Target, a BTB domain-containing protein from wheat (Triticum aestivum): MAEPDTMDHRVRMDDIHAHVFRSVLDFIYTDELPEHLGNTTTMAWGMLAVADRFGLERMKAMCENILCEHVTAKNVVGTLKLADRHLCQGLKDFCMEHISQPHVLKEVVETKGFKDLKTTCPSLLEEIIIKISKLSSSDG

Starting minibinder: ELELEVREGVRVIERDGRYVIEADPSPFRSSDDLFRFAIDIQQDPNLSKEEKKAILAALGNYFEELNQ

Computed backbone of the complex, before any changes:
């Protein structure tokens, strides 16, 4: 418990963007996700995190599916870190398989997310290295 | 023209064509409180669909005012 908010009626909820907040509220009442959620990976990430925190399992599963459908070399490390944090094993496995493709891996290692992985999530970096080394043993 | 005491000390009213929350004392200290409130409202069998939508709109407006 940090401190009471009794003196500041303008308490900011800066840990969540307003558009993520609105989208989660809409889902709570409509049971539907925005049609363009996949076009904005950051929004899907935010909604998945909120869904996990509040036990909104259907929203969580729907966000996982959308993220799988829109995985790219540019977003896959960020999505993998999110999946690991929120125990989304299916999404995590999908990201690991995607990263393991040689063409994708060549692009992934150039991303800031991958370069920062040693400091942000070293255990995931180990998992990636192990996955890749197993593929190398079957190299033709 | 909705005027509804949704929970003790929390009212949703229609003002100038918008739904707003008035809470005294405010139970909302963080975004967690707002989401828990929204989930509680959605599950409330005593609220009509229209009332739930108004409360949702008011909650969204409340969040935006806190971030301005």
């Amino acid at each position: 418990m940090a401190e009471p908010d009794t003196m500041d009626h303008r308490v900011r909820m800066d840990d969540i963007h307003a558009h993520v907040f609105r989208s989660v509220l809409d889902f709570i009442y409509t049971d539907e996700l925005p049609e363009h959620l996949g076009n904005t990976t950051t929004m899907a990430w935010g909604m998945l995190a909120v869904a996990d925190r509040f036990g909104l399992e259907r929203m969580k599963a729907m966000c996982e599916n959308i993220l799988c459908e829109h995985v790219t070399a540019k977003n896959v490390v960020g999505t993998l870190k999110l999946a690991d944090r929120h125990l989304c094993q299916g999404l995590k496995d999908f990201c690991m398989e995607h990263i393991s493709q040689p063409h994708v891996l060549k692009e992934v290692v150039e991303t800031k997310g991958f370069k920062d992985l040693k400091t942000t999530c070293p255990s995931l970096l180990e998992e990636i290295i192990i996955k890749i080394s197993k593929l190398s043993s079957s190299d033709g | 023209e909705l005027e509804l005491e949704v929970r003790e000390g929390v009212r949703v009213i229609e003002r100038d064509g918008r739904y707003v929350i008035e809470a005294d004392p405010s139970p909302f200290r963080s975004s967690d409180d707002l989401f828990r409130f929204a989930i509680d409202i959605q599950q409330d069998p005593n609220l009509s669909k229209e009332e739930k939508k108004a409360i949702l709109a008011a909650l969204g407006n409340y969040f935006e005012e806190l971030n301005q």

The site combines a loop, target Arg10 to His17, with a largely hydrophobic helical surface that includes target Phe21, Leu25, Ile28, Tyr29 and Phe54. Two binder helices lie against it. All structures and outcomes here are computed, not measured. Each variant carries substitutions in the running best binder, which is replaced only when a variant improves on it.

Problem: Binder Ile39 rests on target Phe54 and Leu56, and binder Leu56 on target Tyr29. True or false: Ile39Met/Leu56Arg is predicted to favor binding.

Solution: False; predicted binding is about the same. Met39 touches target Ile28 and Phe54. Arg56 keeps target Tyr29, reaches Leu25 and forms a salt bridge with Asp26, for no net benefit.

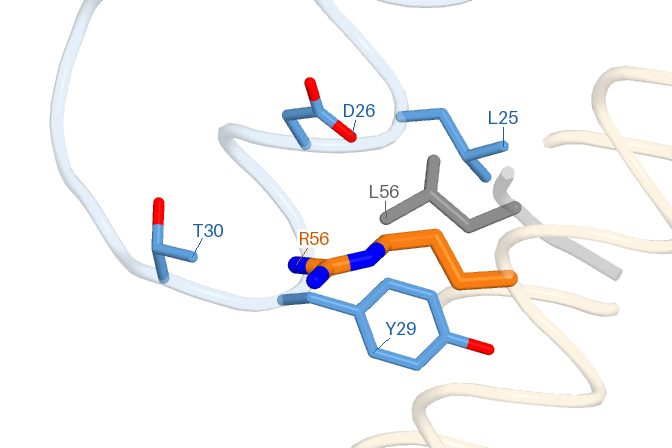
Leu56Arg near target Leu25, Asp26 and Tyr29, with the old side chain gray, the new one orange and target residues blue. Each close-up shows one of several predicted models, with close polar atoms joined by dashes; a bond that most other predictions lack is treated as absent in the text.

Problem: Binder Gln42 lies against target Ile28. Label Gln42Ile as a predicted gain, loss or neutral change for binding.

Solution: Loss. The model cannot place the binder reliably. Isoleucine branches at its beta carbon, next to the backbone, which may suit this helical position poorly.

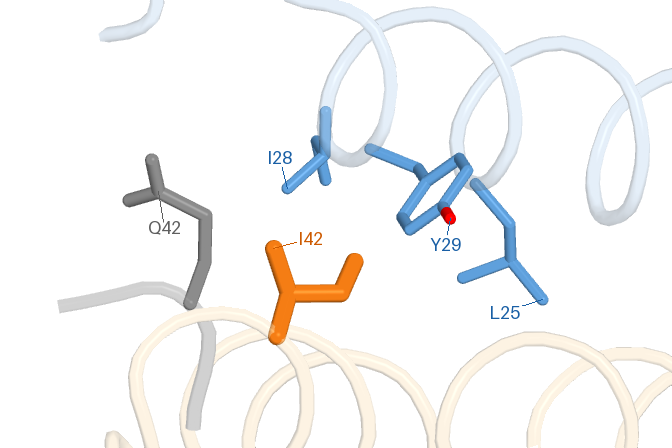
Gln42Ile near target Leu25, Ile28 and Tyr29.

Problem: Binder Phe35 covers the hydrophobic patch around target Phe21 and Phe54, while Ile55 has no lasting partner. Binder Phe63 touches target Met13, Ala18 and Phe21, and binder Leu66 touches target Arg10 and Met13. Is Phe35Leu/Ile55Val/Phe63Tyr/Leu66Gln likely to strengthen predicted binding?

Solution: Yes, and this becomes the running best. Leu35 keeps target Phe21 and Phe54, Val55 stays uninvolved, and Gln66 keeps target Met13. Tyr63 retains the ring's packing and adds hydrogen bonds to the backbone of target Met13 and Ile16. These may anchor the loop, though no single substitution can be credited.

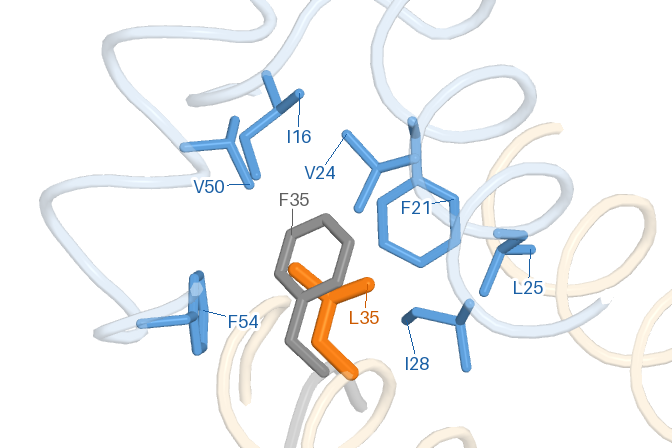
Phe35Leu among target Ile16, Phe21, Val24, Leu25 and Phe54.

Problem: Binder Gly60 grazes target Phe21, Arg22 and Leu25, and binder Tyr63 bonds to the target loop. Is Gly60Trp/Tyr63Glu a predicted gain-of-affinity change?

Solution: No, predicted affinity falls. Trp60 lies on target Arg22, Leu25 and Asp26. Glu63 pairs with target Arg22 but gives up the loop hydrogen bonds and most of the ring's packing, plausibly the greater cost.

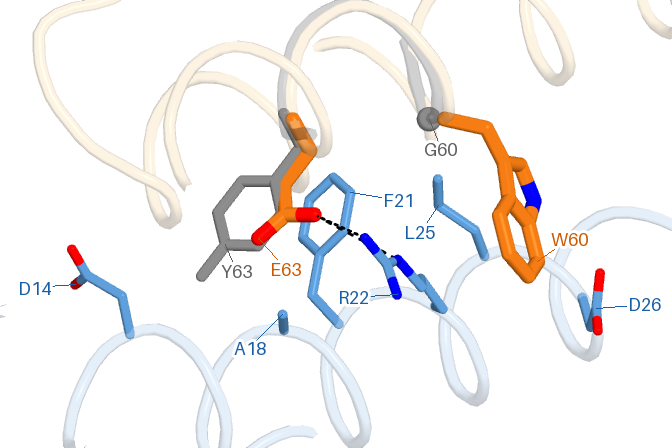
Tyr63Glu and Gly60Trp near target Phe21, Arg22 and Leu25, with the old binder laid onto the new pose.

Problem: Binder Phe28 brushes target Val11 and Met13, and binder Lys49 makes a backbone hydrogen bond with target Tyr29. Suppose Phe28Asn/Lys49Phe were present. Would the modelled binder be poorer?

Solution: Yes, far poorer. Asn28 finds no stable partner, and Phe49 only packs against target Tyr29. Binder Leu34 and Tyr62 both lose target Met13, suggesting a loosened hold on the loop.

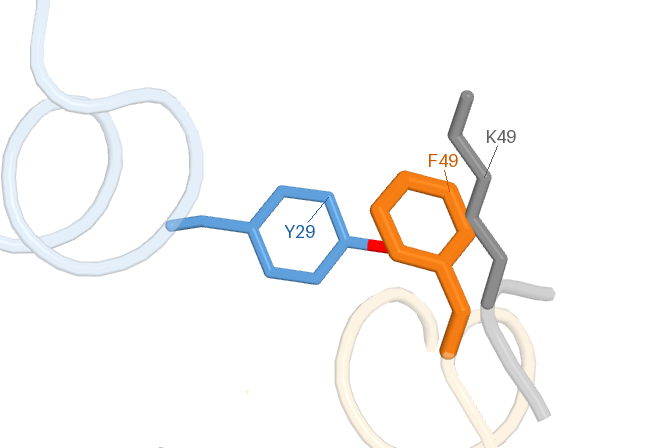
Lys49Phe beside target Tyr29.

Problem: Binder Leu35 sits on target Phe21 and Phe54, and binder Tyr63 hydrogen-bonds to the target loop. Is the binder expected to bind better with Leu35Lys/Tyr63Phe?

Solution: No, worse. Lys35 bonds to the backbone of target Phe54 but leaves Phe21. Phe63 keeps the packing but lacks the hydrogen-bonding hydroxyl. Either that loss or a charge on the hydrophobic patch could be responsible.

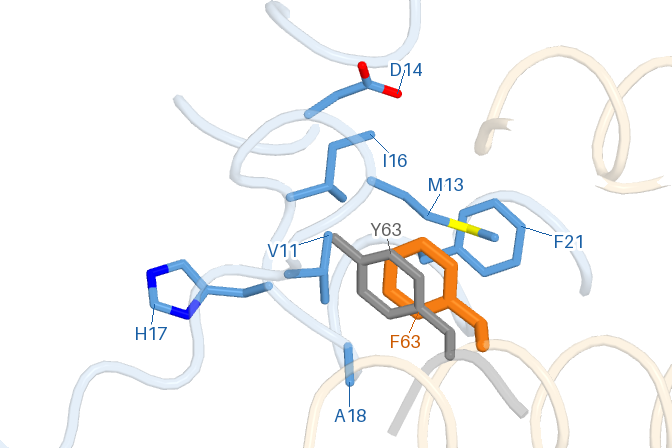
Tyr63Phe near target Met13, Ile16, Ala18 and Phe21.

Problem: Binder Tyr63 packs against target Met13, Ile16, Ala18 and Phe21. True or false: Tyr63Val is predicted to favor binding.

Solution: False; it is predicted to disfavor binding strongly. Val63 touches only target Phe21. Valine seems too short to fill the space, and it has no hydroxyl for the loop backbone.

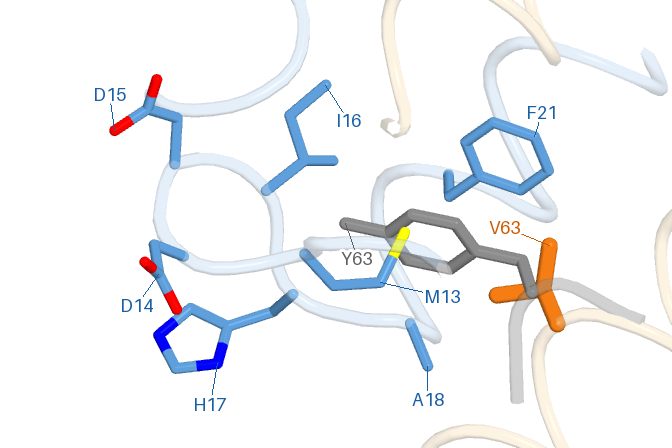
Tyr63Val near target Met13, Ile16, Ala18 and Phe21.

Problem: Binder Gln42 rests on target Ile28 and Tyr29, and binder Tyr63 spans target Met13 to Phe21. Label Gln42Val/Tyr63Ile as a predicted gain, loss or neutral change.

Solution: A large loss, with no trustworthy placement of the binder. Both positions have already fared badly with a beta-branched residue, so both may contribute.

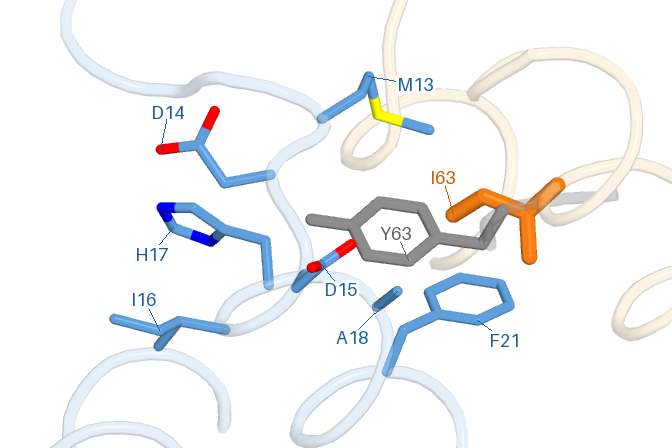
Tyr63Ile near target Met13, Ile16, Ala18 and Phe21.

Problem: Binder Ser31 hydrogen-bonds to target Asp15 and Arg53, while binder Ile39 now only skims target Ile28 and Leu56. Is Ser31Ala/Ile39Met likely to strengthen predicted binding?

Solution: Yes, and both are carried forward. Ala31 nestles against target Asp14, Met39 packs against target Ile28, and binder Leu35 gains target Leu25. Closer nonpolar packing may outweigh the lost hydrogen bonds. Met39 was earlier part of a neutral pair, so its own share is unclear.

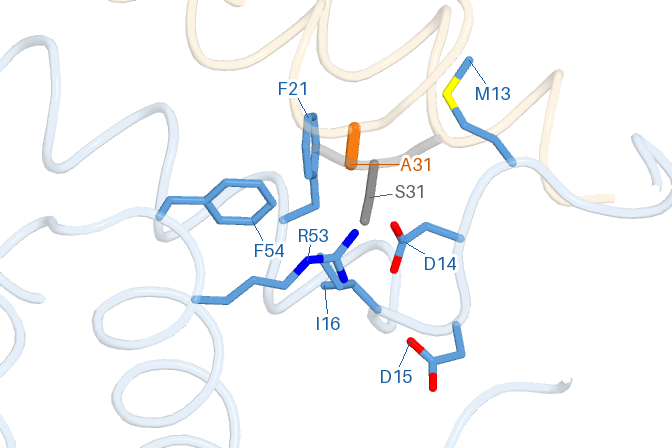
Ser31Ala near target Asp14, Asp15, Ile16 and Arg53.

Problem: Binder Asp32 forms a salt bridge with target Arg53, touches Phe54 and sits near the like-charged Asp14. Binder Gln42 touches target Ile28 and Tyr29. Is Asp32Glu/Gln42Leu a predicted gain-of-affinity change?

Solution: No, predicted affinity hardly moves. Glu32 sheds both the salt bridge and the repulsion, which may cancel. Leu42 keeps glutamine's partners, consistent with beta-branching, rather than hydrophobicity, being the earlier trouble.

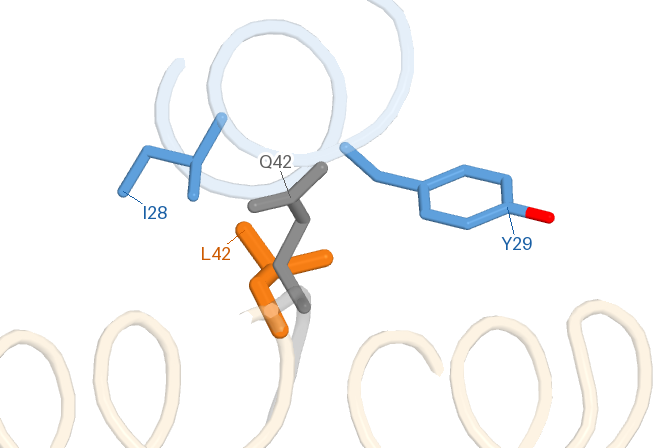
Gln42Leu beside target Ile28 and Tyr29.

Problem: Binder Lys49, Asn61 and Asn67 hydrogen-bond to target Tyr29, Arg22 and the Met13–Asp14 backbone, respectively. Binder Leu59 lightly touches target Phe21 and Leu25. Suppose Lys49His/Leu59Ile/Asn61Arg/Asn67Lys were present. Would the modelled binder be poorer?

Solution: Yes, much poorer. Ile59 packs against target Phe21 and Leu25, but His49 and Arg61 have no lasting partners, and Lys67 merely touches target Met13. The lost hydrogen bonds are a likely cause.

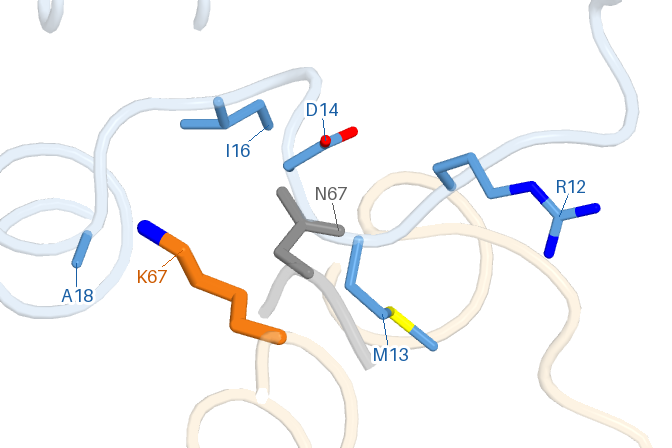
Asn67Lys near target Arg12, Met13 and Asp14.

Problem: Binder Ala38 grazes target Leu25 and Ile28, and binder Leu56 rests on target Leu25 and Tyr29. Binder Gly60 and Asn61 hydrogen-bond with target Arg22. Is the binder expected to bind better with Ala38Arg/Leu56Glu/Gly60Ala/Asn61His?

Solution: No, far worse, and its position on the target becomes uncertain. Arg38 may crowd the hydrophobic surface, and Glu56 may repel target Asp26, but no contacts are available to confirm either idea.

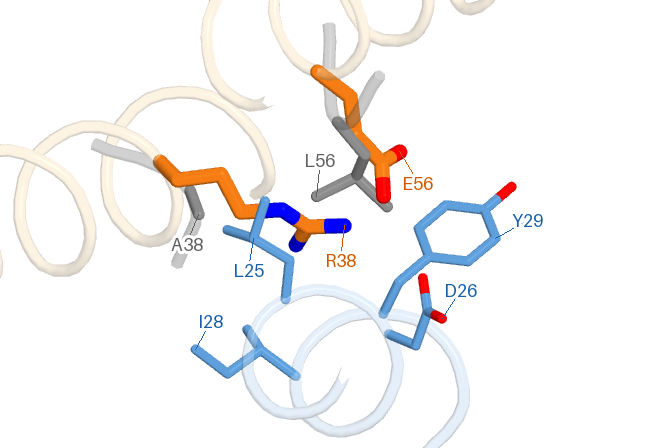
Ala38Arg and Leu56Glu near target Leu25, Asp26, Ile28 and Tyr29.

Problem: Binder Gly60 makes a backbone hydrogen bond with target Arg22. True or false: Gly60Trp alone is predicted to favor binding.

Solution: True, and it joins the running best. Trp60 lies against target Phe21 and Arg22, probably covering surface that glycine leaves bare. This suggests that Tyr63Glu was the liability when the two were paired, although the binder has since changed elsewhere.

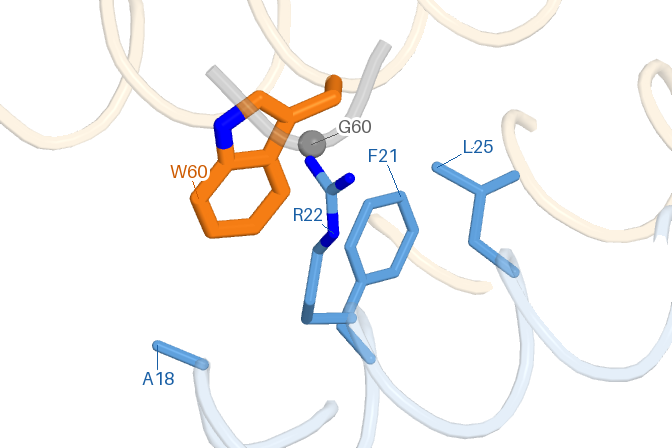
Gly60Trp near target Ala18, Phe21, Arg22 and Leu25.

Problem: Binder Leu34 touches target Met13 and Phe21, and binder Tyr62 touches target Met13. Label Leu34Tyr/Tyr62Ile as a predicted gain, loss or neutral change.

Solution: Loss. Tyr34 adds target Val11, while Ile62 trades target Met13 for Phe21. Binder Ala31 and Asp32 lose their backbone hydrogen bonds with target Asp15, so the loop may sit less favorably.

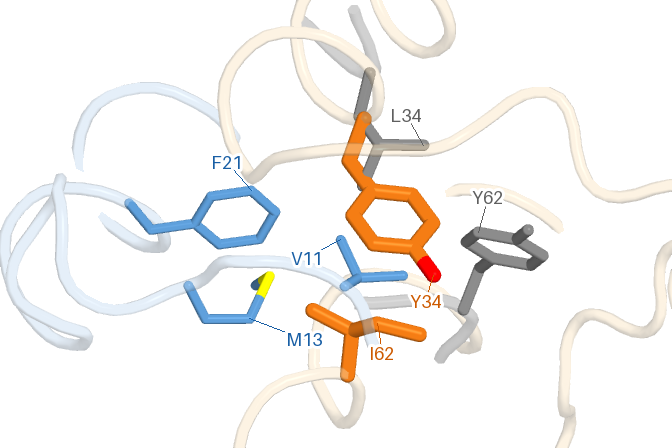
Leu34Tyr and Tyr62Ile near target Val11, Met13 and Phe21.

Problem: Binder Phe28 brushes target Val11 and Met13, and binder Tyr63 now bonds to the backbone of target Ile16 and Ala18. Is Phe28Asp/Tyr63Trp likely to strengthen predicted binding?

Solution: No, it is predicted to weaken it greatly, and no dependable complex emerges. Tryptophan may be too bulky for the tyrosine's place, or losing binder Phe28 may matter, as both variants replacing it fare badly.

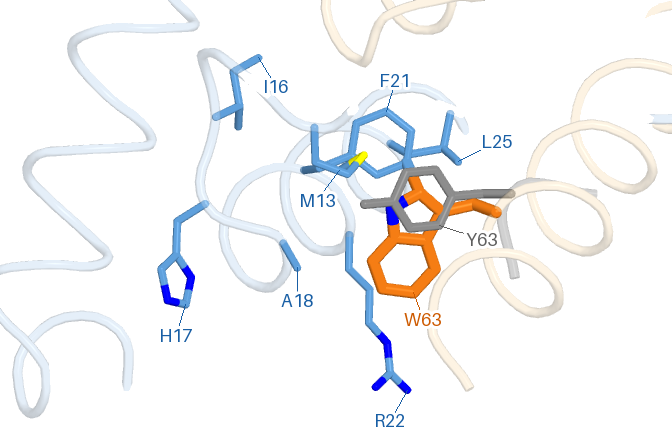
Tyr63Trp near target Met13, Ile16, Ala18 and Phe21.

Problem: Binder Asn67 touches target Met13 and hydrogen-bonds to its backbone. Is Asn67Trp a predicted gain-of-affinity substitution?

Solution: No, it reduces predicted affinity. Trp67 packs against target Met13 and Asp14, but the hydrogen bond disappears, as do those from binder Ala31 and Asp32 to target Asp15. A small polar group seems to serve this loop better than bulk.

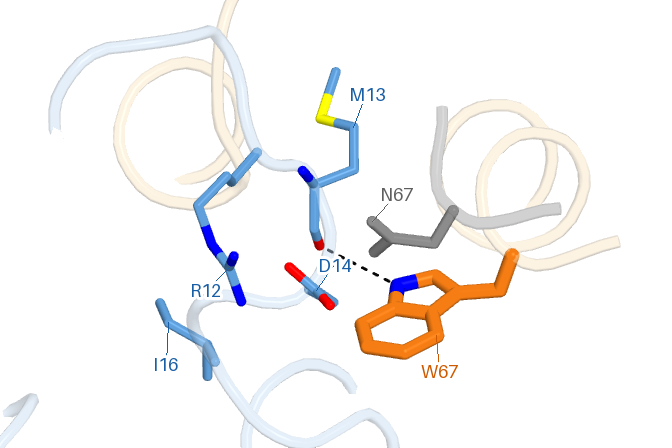
Asn67Trp near target Arg12, Met13 and Asp14.

Problem: Binder Leu35 now contacts target Ile16, Phe21, Val24, Leu25 and Phe54. Suppose Leu35Phe were present. Would the modelled binder be poorer?

Solution: Yes, far poorer. Phe35 reaches target Val50 but loses Ile16, and binder Ala31 and Asp32 lose their bonds with target Asp15. The larger ring may push this helix away from the loop.

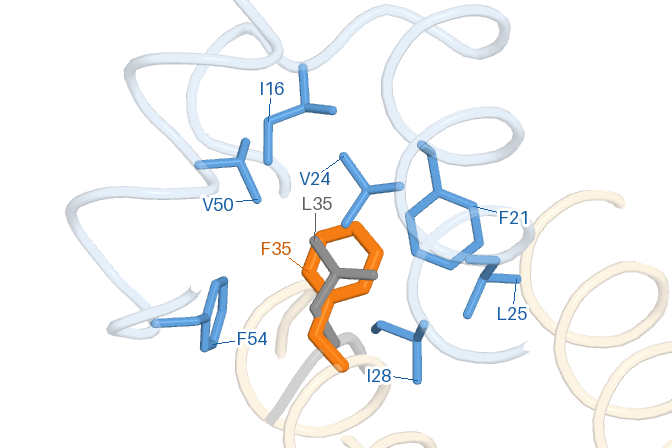
Leu35Phe among target Ile16, Phe21, Val50 and Phe54.

The best design overall carries Ser31Ala/Phe35Leu/Ile39Met/Ile55Val/Gly60Trp/Tyr63-for-Phe63/Leu66Gln. Its interface is modelled with confidence, and it is predicted to bind far better than the starting binder.

Final sequence: ELELEVREGVRVIERDGRYVIEADPSPFRSADDLLRFAMDIQQDPNLSKEEKKAVLAALWNYYEEQNQ

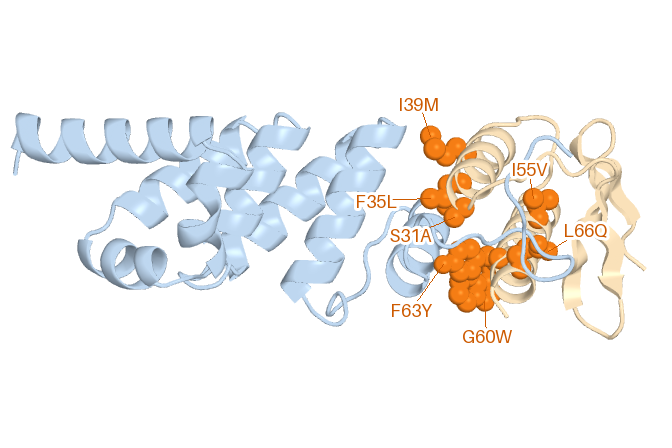
The final complex, with the target pale blue, the binder pale orange and side chains that differ from the start as orange spheres.

The predictions favor a binder that packs snugly on the surface around target Phe21 while hydrogen-bonding to the backbone of the neighboring loop. Single substitutions give the clearest support for leucine over phenylalanine at binder position 35, tryptophan at 60 against target Phe21 and Arg22, tyrosine at 63 for both packing and hydrogen bonding, and asparagine at 67 beside target Met13. Ala31 and Met39 are favored as a pair, and glutamine or leucine appears acceptable at 42.

The predictions disfavor beta-branched residues at binder position 42, a short side chain at 63, and extra bulk at 35 or 67. Combined substitutions also caution, less firmly, against replacing binder Phe28, putting charges on the hydrophobic patch, or trading hydrogen bonds with the target loop for a salt bridge.